Mutating an antibody Fv against a family 19 glycoside hydrolase

The target is a glycoside hydrolase family 19 catalytic domain-containing protein: MKKQEAAAFLANVSHETGGLVYVVEQKTANYPTYCDWSQPYGCPAGQAAYYGRGPIQLSWNFNYKAADDALGIDLLNNPNQVQNDASVAWKTGLWYWNTQSGPGTMTGHGAMVDGAGFGQTVRSINGSLECDGKNPAQVQSRVDAYQRFSGILGVSPGGNLYC

The starting Fv, numbered sequentially along each chain, is: VH: EVQLVQSGAEVKKPGESLKISCKGSGYTSTSLIIAWVRQMPGKGLEWMGMIYLSRQEIRYSPSFQGQVTISADKSITTAYLQWSSLKASDTAMYYCARVSEKNPNLFSYWGQGTLVTVSS VL: DIVMTQTPLSSPVTLGQPASISCRSSQSLDAPQGPARLSWLQQRPGQPPRLLIYKVSKLDSGVPDRFSGSGAGTDFTLKISRVEAEDVGVYYCMQFLGDVVTFGGGTKVEIK

Structure prediction before any mutation:
């Protein structure tokens, strides 16, 4: 992983987790929202079981299922592993970064490798809630962390920092 | 081919009990979610609740919690909707619907409907 | 509960002309790490409902591509690019955020 991409990944992780303080989503009122019953595999661990966990705050039964399939780890039935097993936590975070576009048009990895800029990494993680003027303070927080980490790693942050 | 076949029309009096059914057939998977939807005469659609047949997990709409009972018999792939005491306001068409296995999304297949008429 | 409001209530359309149906939710349907769960159903006269569109814009199997869906946040649209006689019926939007499903009040499409 190039240093610029590492800075981008860690900036988003830091924002999602409050600097690795909160690796489980703190707003418990949101927990029931992460079950998409339109999926044929449903929510076997429970309606409220697929809340944000780990460095990228993996959410939704369909994201847990996709990670389950890709990593060969039974996350659909045992989603708590993303919280309770550090290896699983980081594997799912890196899997999301490299393979999932989420609400965006590209993966976090693709955004950095193709030169689309840090802003598109924000979009892949939480663009529907933060990008396009929806929450500029949250976007700025991620950009500030990215610029700080780029400085520590001795690399340019590049352009296109915002979504 | 997946089909949902509902029990026939019912004519009832207020205070009577009723249990209507929705039987799935022609599917290749045991992972089924069955939803119940009410349509009052000349009105729109109202979600009543759903059941995940393989785990017997039930979700009720807040408007219908305590008003009806949703249940299932997994061995014959049948979901049920039940009233302990019918009211005239329960007169409606009742549909069941399920998830598609080939195009996974809610309400992809619908039963034909069960007309329930409650009158004195 | 999230209230879904549809406009218009009735949409008389000349055969071959476009139709557009609006659906507004009382709360944003935007969500982290996933698309909005907004669907469109068609109910032809005397028939059960039929799924047309899910996840805002994805056509269900066997739905003609003259149907399209779009939107985000609180505002969603179903379009029929060229109305055919078989498109007569009532159209409902539907959301599933959390553990509750709610429907719009319906829009009747009819041929004038």
């Amino acid at each position: 992983m190039k240093k610029q991409e590492a800075a981008a990944f860690l900036a988003n992780v830091s924002h999602e987790t409050g600097g690795l303080v909160y690796v489980v989503e703190q707003k418990t009122a949101n927990y029931p929202t992460y079950c998409d019953w339109s999926q044929p595999y449903g929510c076997p661990a429970g309606q409220a079981a697929y809340y944000g966990r780990g460095p990228i705050q993996l959410s939704w039964n369909f994201n847990y299922k996709a990670a389950d399939d890709a990593l060969g780890i039974d996350l659909l039935n045992n989603p708590n592993q993303v919280q309770n097993d550090a290896s699983v936590a980081w594997k799912t975070g890196l899997w999301y970064w490299n393979t999932q576009s989420g609400p965006g048009t590209m993966t976090g990895h693709g955004a950095m490798v193709d030169g689309a800029g840090f802003g598109q990494t924000v979009r892949s993680i939480n663009g529907s809630l933060e990008c396009d003027g929806k929450n500029p303070a949250q976007v700025q927080s991620r950009v500030d962390a990215y610029q700080r980490f780029s400085g520590i790693l001795g690399v340019s942050p590049g352009g296109n920092l915002y979504c | 081919e997946v089909q949902l076949v509902q029990s026939g029309a019912e004519v009832k009096k207020p205070g009577e009990s009723l249990k209507i059914s929705c039987k799935g057939s022609g599917y290749t998977s045991t992972s089924l979610i069955i939803a119940w939807v009410r349509q009052m005469p000349g009105k729109g659609l109202e979600w009543m609740g759903m059941i995940y047949l393989s785990r017997q997990e039930i979700r009720y709409s807040p408007s219908f919690q305590g008003q009806v009972t949703i249940s299932a018999d997994k061995s014959i792939t049948t979901a049920y909707l039940q009233w302990s005491s019918l009211k005239a306001s329960d007169t409606a068409m009742y549909y069941c619907a399920r998830v598609s296995e080939k195009n996974p999304n809610l309400f992809s297949y619908w039963g034909q409907g069960t007309l329930v008429t409650v009158s004195s | 509960d999230i209230v879904m409001t549809q406009t218009p209530l009735s949409s008389p359309v000349t055969l071959g002309q476009p139709a557009s149906i609006s659906c507004r939710s009382s709360q944003s349907l935007d969500a982290p790490q996933g698309p909005a769960r907004l669907s469109w159903l068609q109910q032809r006269p005397g028939q059960p409902p039929r799924l047309l569109i899910y996840k805002v814009s994805k056509l269900d199997s066997g739905v003609p591509d003259r149907f399209s869906g779009s939107g985000a946040g609180t505002d969603f649209t179903l379009k029929i690019s060229r109305v055919e006689a078989e498109d007569v019926g009532v159209y409902y939007c539907m959301q599933f955020l959390g553990d509750v499903v709610t429907f719009g009040g319906g829009t009747k499409v009819e041929i004038k």

All structures here are computer models, and all effects on binding are predicted from them rather than measured.

Is heavy-chain I33N a gain or a loss for binding? A predicted loss, so the starting design remains the template. Heavy-chain Ile33 only grazes target Trp37, Gln39 and Gly42. A polar asparagine may suit this partly hydrophobic spot less well, but the mutant cannot be placed reliably enough to tell.

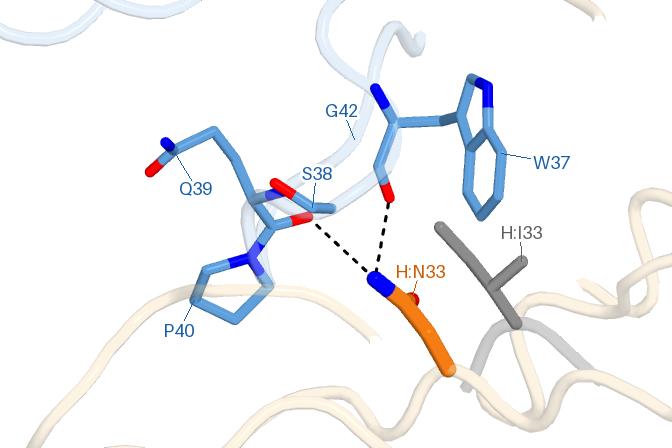
Heavy-chain I33N, with the old side chain in gray, the new one in orange, and target residues including Trp37, Gln39 and Gly42 in blue. Each close-up shows one of several predicted models, with close polar atoms joined by dashes; a bond that most other predictions lack is treated as absent in the text.

Does heavy-chain Y52S+R55H with light-chain P32L enhance binding? No, it is predicted to reduce it. In the template, heavy-chain Tyr52 rests on target Trp37, heavy-chain Arg55 on target Pro44, and light-chain Pro32 on target Tyr34 and Leu129. Disturbed packing is a plausible cause, though the mutant's pose is uncertain and no single mutation can be blamed.

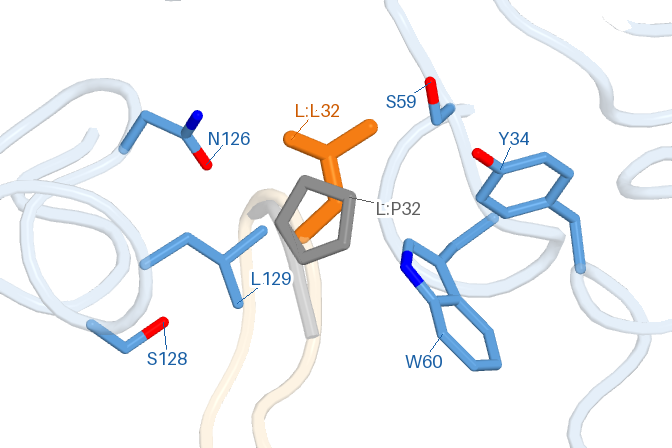
Light-chain P32L beside target Tyr34, Trp60 and Leu129.

With heavy-chain I33L and light-chain Q33Y+R37K, is binding tightened or loosened? Greatly loosened, the prediction says. Light-chain Gln33 hydrogen-bonds to the backbone of target Ile56, Gln57 and Ser59, while light-chain Arg37 forms a salt bridge with target Asp36. A bulky tyrosine probably cannot reproduce the amide's bonds, but there is no trustworthy model of the mutant to confirm this.

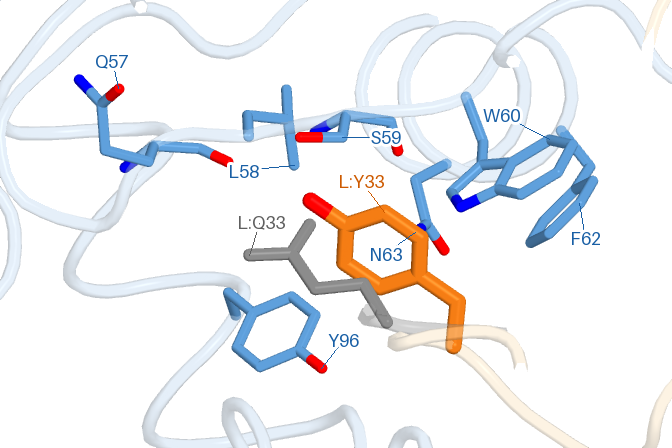
Light-chain Q33Y, laid onto the template's pose, near target Gln57, Ser59 and Tyr96.

Would light-chain P32R count as a gain or a loss? A computed gain, and this mutant becomes the template. Like proline, the arginine lies against target Tyr34 and bonds through its backbone to Trp60. It gives up target Leu129 but adds a salt bridge to Glu16 and hydrogen bonds to Ser59 and the Gln57 backbone. That polar reach seems to outweigh losses elsewhere, including the bond from light-chain Ala31 to target Ser128.

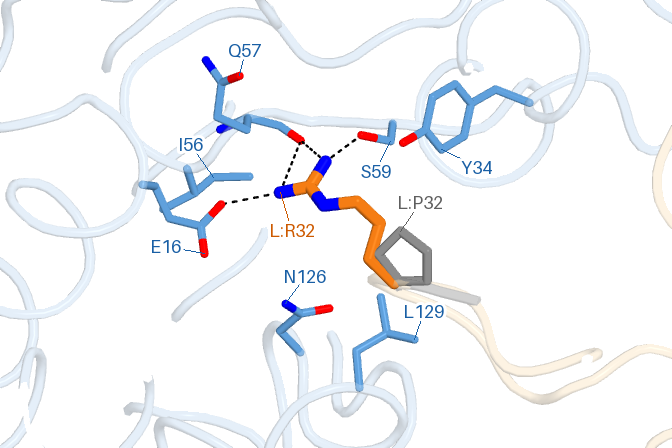
Light-chain P32R among target Glu16, Tyr34, Gln57 and Ser59.

Does heavy-chain S31T+M50D+F107H improve binding? No, modelled binding weakens. Heavy-chain Thr31, like the serine, only brushes target Pro40. Heavy-chain His107 and Ile33 now meet target Trp37, but Asp50 hardly reaches the ring that methionine covered, and heavy-chain Tyr52 loses it too. A carboxylate may be a poor substitute for methionine beside tryptophan, though it is not tested alone.

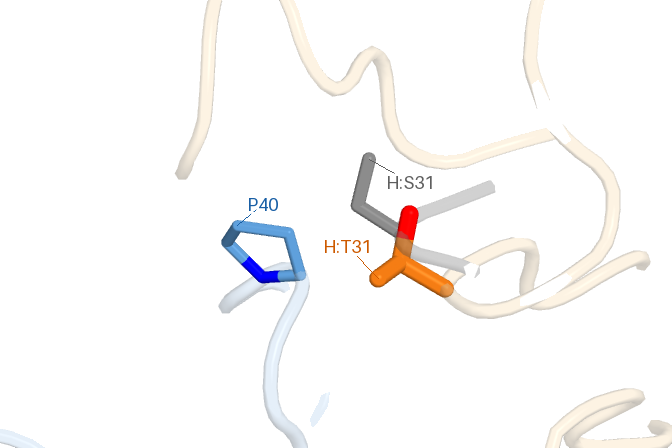
Heavy-chain S31T next to target Pro40.

With light-chain D30A+G34Y+P35V, does binding tighten or loosen? It is predicted to tighten greatly, and all three mutations enter the template. Where glycine made only glancing contact, light-chain Tyr34 lies against target Trp60 and Phe62, and its backbone bonds to target Ser128. Light-chain Ala30 still touches Ser128 but forfeits the salt bridge to target Lys134, while Val35 remains peripheral. Light-chain Arg32 also gains a salt bridge to target Glu25. Covering the aromatic patch is a likely explanation, but the credit belongs to the set.

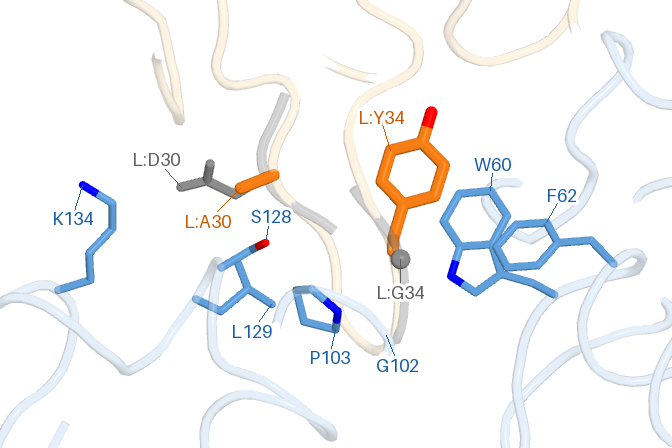
Light-chain D30A+G34Y with target Trp60, Phe62, Ser128 and Lys134.

Is heavy-chain Y52R with light-chain R37F a gain or a loss? A loss, as modelled. Heavy-chain Arg52 keeps tyrosine's hydrogen bond to the target Trp37 backbone and adds one to that of Gln39, but loses the packing against Trp37 and Pro40. Light-chain Phe37 finds no lasting contact, whereas arginine paired with target Asp36 and touched Phe62. Stripping that aspartate of its partner may be the cost.

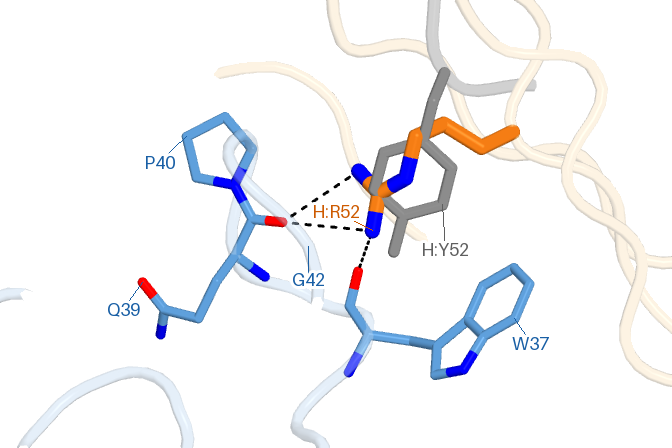
Heavy-chain Y52R beside target Trp37, Gln39 and Pro40.

Does heavy-chain I33L+Y52R with light-chain Q33R enhance binding? No, binding is expected to fall. Heavy-chain Leu33 touches target Trp37 instead of Ser38 and Pro40, and Arg52 again trades packing for backbone bonding. Light-chain Arg33 gains a salt bridge to target Glu16 but drops glutamine's bonds to the Gln57 and Ser59 backbone. Any of these exchanges could contribute.

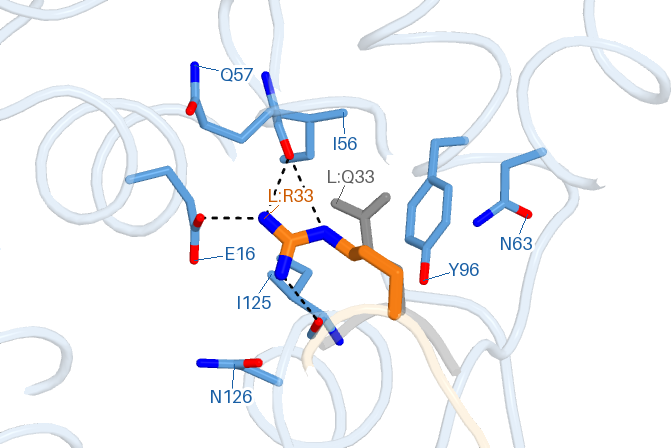
Light-chain Q33R among target Glu16, Ile56, Tyr96 and Ile125.

With light-chain Q33R alone, is binding tightened or loosened? Loosened, by the look of the prediction. Arginine reaches target Glu16 and keeps the bond to the Ile56 backbone, but those to Gln57, Ser59 and Ile125 disappear. Glutamine's compact amide apparently fits this stretch of target backbone in a way that a new charge pair cannot repay.

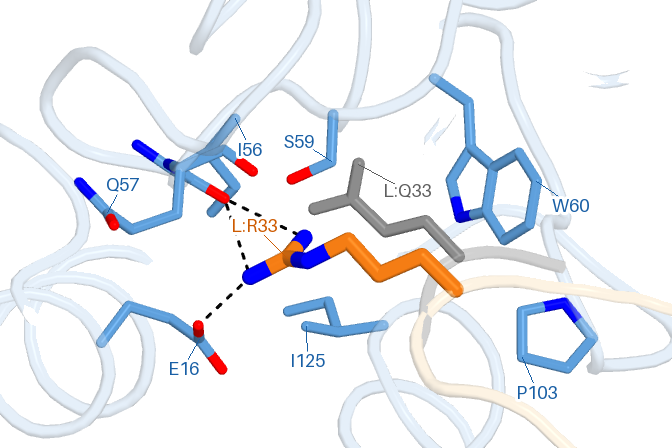
Light-chain Q33R near target Glu16, Ile56, Gln57 and Ser59.

Would heavy-chain Y52F be a gain or a loss? A predicted wash, so the template keeps tyrosine. Phenylalanine preserves the packing against target Trp37 and Pro40 and loses the hydrogen bond to the Trp37 backbone. The hydroxyl therefore seems to add little.

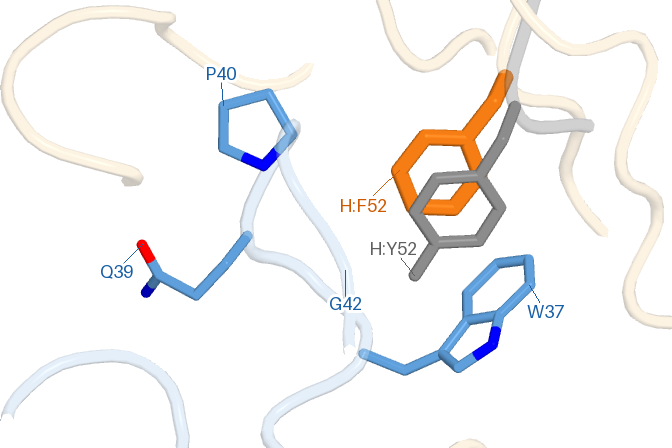
Heavy-chain Y52F beside target Trp37 and Pro40.

Does the reversion light-chain R32P enhance binding? No, computed binding is about the same, and arginine stays. Proline gives up the salt bridge to target Glu25 and hydrogen bonds to target Tyr34 and Ser59, keeps the backbone bond to Trp60, and regains Leu129. The contacts do not explain why arginine's earlier advantage fades; perhaps the remodelled loop depends less on it.

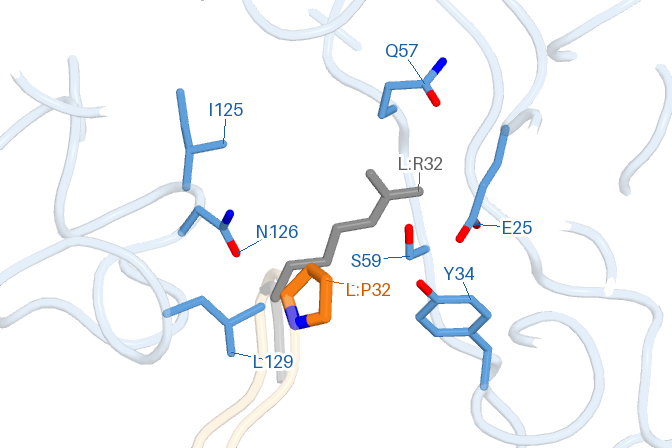
Light-chain R32P among target Glu25, Tyr34, Ser59 and Leu129.

With heavy-chain Y52R and light-chain L97F, is binding tightened or loosened? Tightened, in the model, and both mutations join the template. Heavy-chain Arg52 touches target Trp37 and extends tyrosine's backbone bonding from Trp37 to Gln39 and Pro40. Light-chain Phe97 settles against target Thr33 and Trp60, where leucine only skimmed Trp60, and light-chain Gly98 gains a backbone bond to target Trp37. Since Y52R also appears in two losing mutants, the larger ring may be important, but neither mutation is isolated.

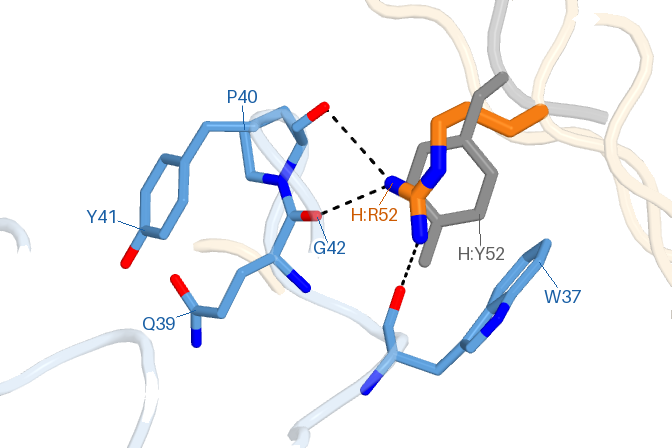
Heavy-chain Y52R along target Trp37, Gln39, Pro40 and Tyr41.

Is heavy-chain R52K with light-chain V35W+F96D a gain or a loss? A large predicted loss. Lysine, lacking arginine's broad guanidinium group, makes none of its bonds to the target backbone. Light-chain Asp96 abandons phenylalanine's packing against target Trp37 and Ser38, and neighboring Gly98 and Asp99 lose Trp37 as well. Light-chain Trp35 reaches target Pro103, which seems small compensation.

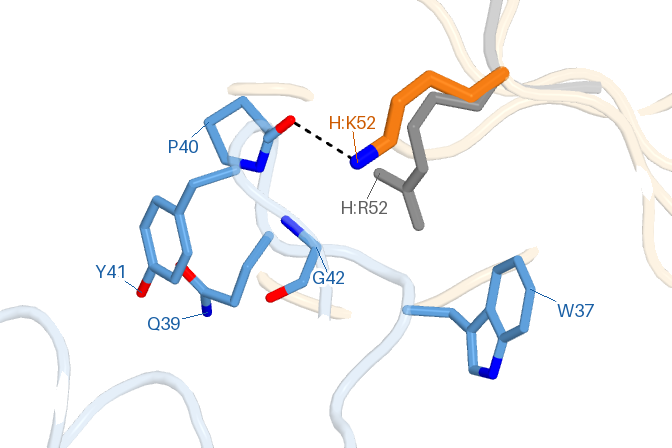
Heavy-chain R52K near target Trp37, Gln39, Pro40 and Gly42.

Does light-chain A30D+R37Q+G98L improve binding? No, predicted binding is essentially unaltered, and the template stands. Light-chain Asp30 touches target Ser128 as alanine does, without recovering the Lys134 salt bridge. Light-chain Gln37 holds target Asp36 by a hydrogen bond instead of a salt bridge, and Leu98 swaps glycine's backbone bond to target Trp37 for packing against Thr33. These exchanges may each be neutral, or may cancel.

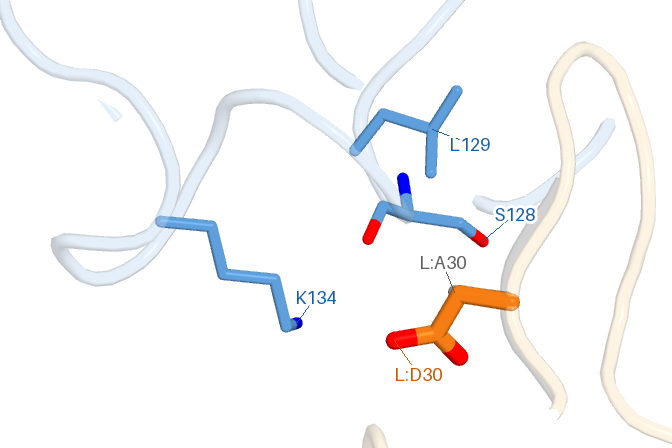
Light-chain A30D with target Ser128, Leu129 and Lys134.

With light-chain Q33R on this newer template, does binding tighten or loosen? It again loosens in the prediction. Arginine pairs with target Glu16 and bonds to the Ile56 and Ile125 backbone, and new contacts appear elsewhere. Yet the bonds to target Gln57 and Ser59 are missing, as in every mutant carrying this arginine, which suggests that they matter more.

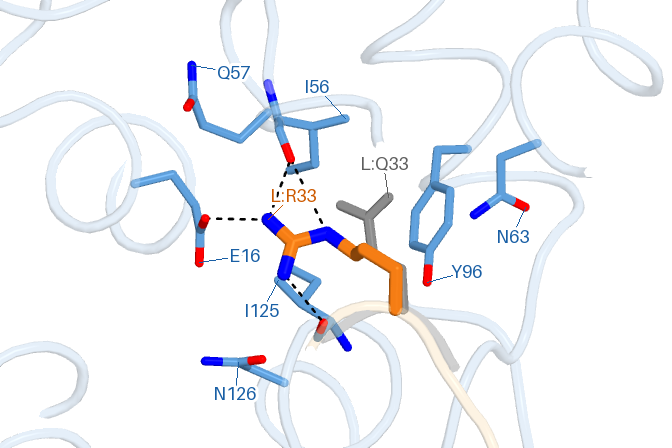
Light-chain Q33R beside target Glu16, Ile56, Gln57 and Ile125.

Is heavy-chain R59Y with light-chain Y34I+F96V a gain or a loss? A large loss, as computed. Light-chain Ile34 retains tyrosine's contacts with target Trp60, Phe62 and Ser128. However, heavy-chain Tyr59 and light-chain Val96 make no stable contact, whereas both predecessors leaned on target Trp37, and light-chain Gly98 loses its bond there too. Uncovering that tryptophan is the likeliest cause, though the mutations' shares are unknown.

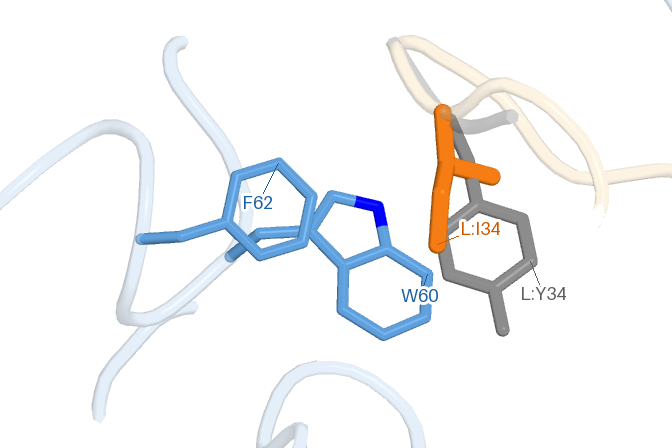
Light-chain Y34I against target Trp60 and Phe62.

The best design overall, predicted to bind far better than the start, carries heavy-chain Y52R and light-chain D30A+P32R+G34Y+P35V+L97F: VH: EVQLVQSGAEVKKPGESLKISCKGSGYTSTSLIIAWVRQMPGKGLEWMGMIRLSRQEIRYSPSFQGQVTISADKSITTAYLQWSSLKASDTAMYYCARVSEKNPNLFSYWGQGTLVTVSS VL: DIVMTQTPLSSPVTLGQPASISCRSSQSLAARQYVARLSWLQQRPGQPPRLLIYKVSKLDSGVPDRFSGSGAGTDFTLKISRVEAEDVGVYYCMQFFGDVVTFGGGTKVEIK

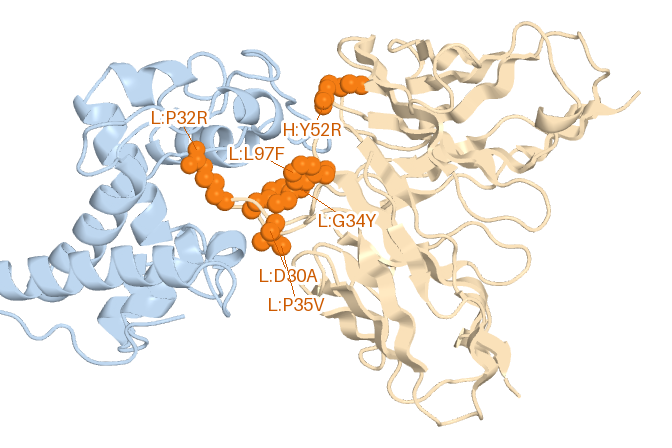
The whole final complex, with the target pale blue, the binder pale orange, and side chains that differ from the start as orange spheres.

What, then, does this target want from a binder? The predictions favor enclosing target Trp37 from both chains, with heavy-chain Ile33, Met50 and Arg59 and an aromatic light-chain Phe96. At heavy-chain position 52, a ring can pack against the same target loop, while the best design uses arginine to bond to its backbone. Around target Trp60 and Phe62, the predictions favor aromatic residues at light-chain positions 34 and 97, although each arrives alongside other mutations.

Among polar contacts, the clearest predicted preference is for light-chain Gln33, whose amide meets the backbone of target Ile56, Gln57 and Ser59. Light-chain position 37 appears to want a partner for target Asp36, either arginine or perhaps glutamine. Light-chain positions 30 and 32 look more forgiving in the later templates.

The predictions argue against arginine at light-chain position 33, despite its salt bridge, and asparagine at heavy-chain position 33. Less directly, they disfavor small or acidic replacements for the hydrophobic side chains around target Trp37.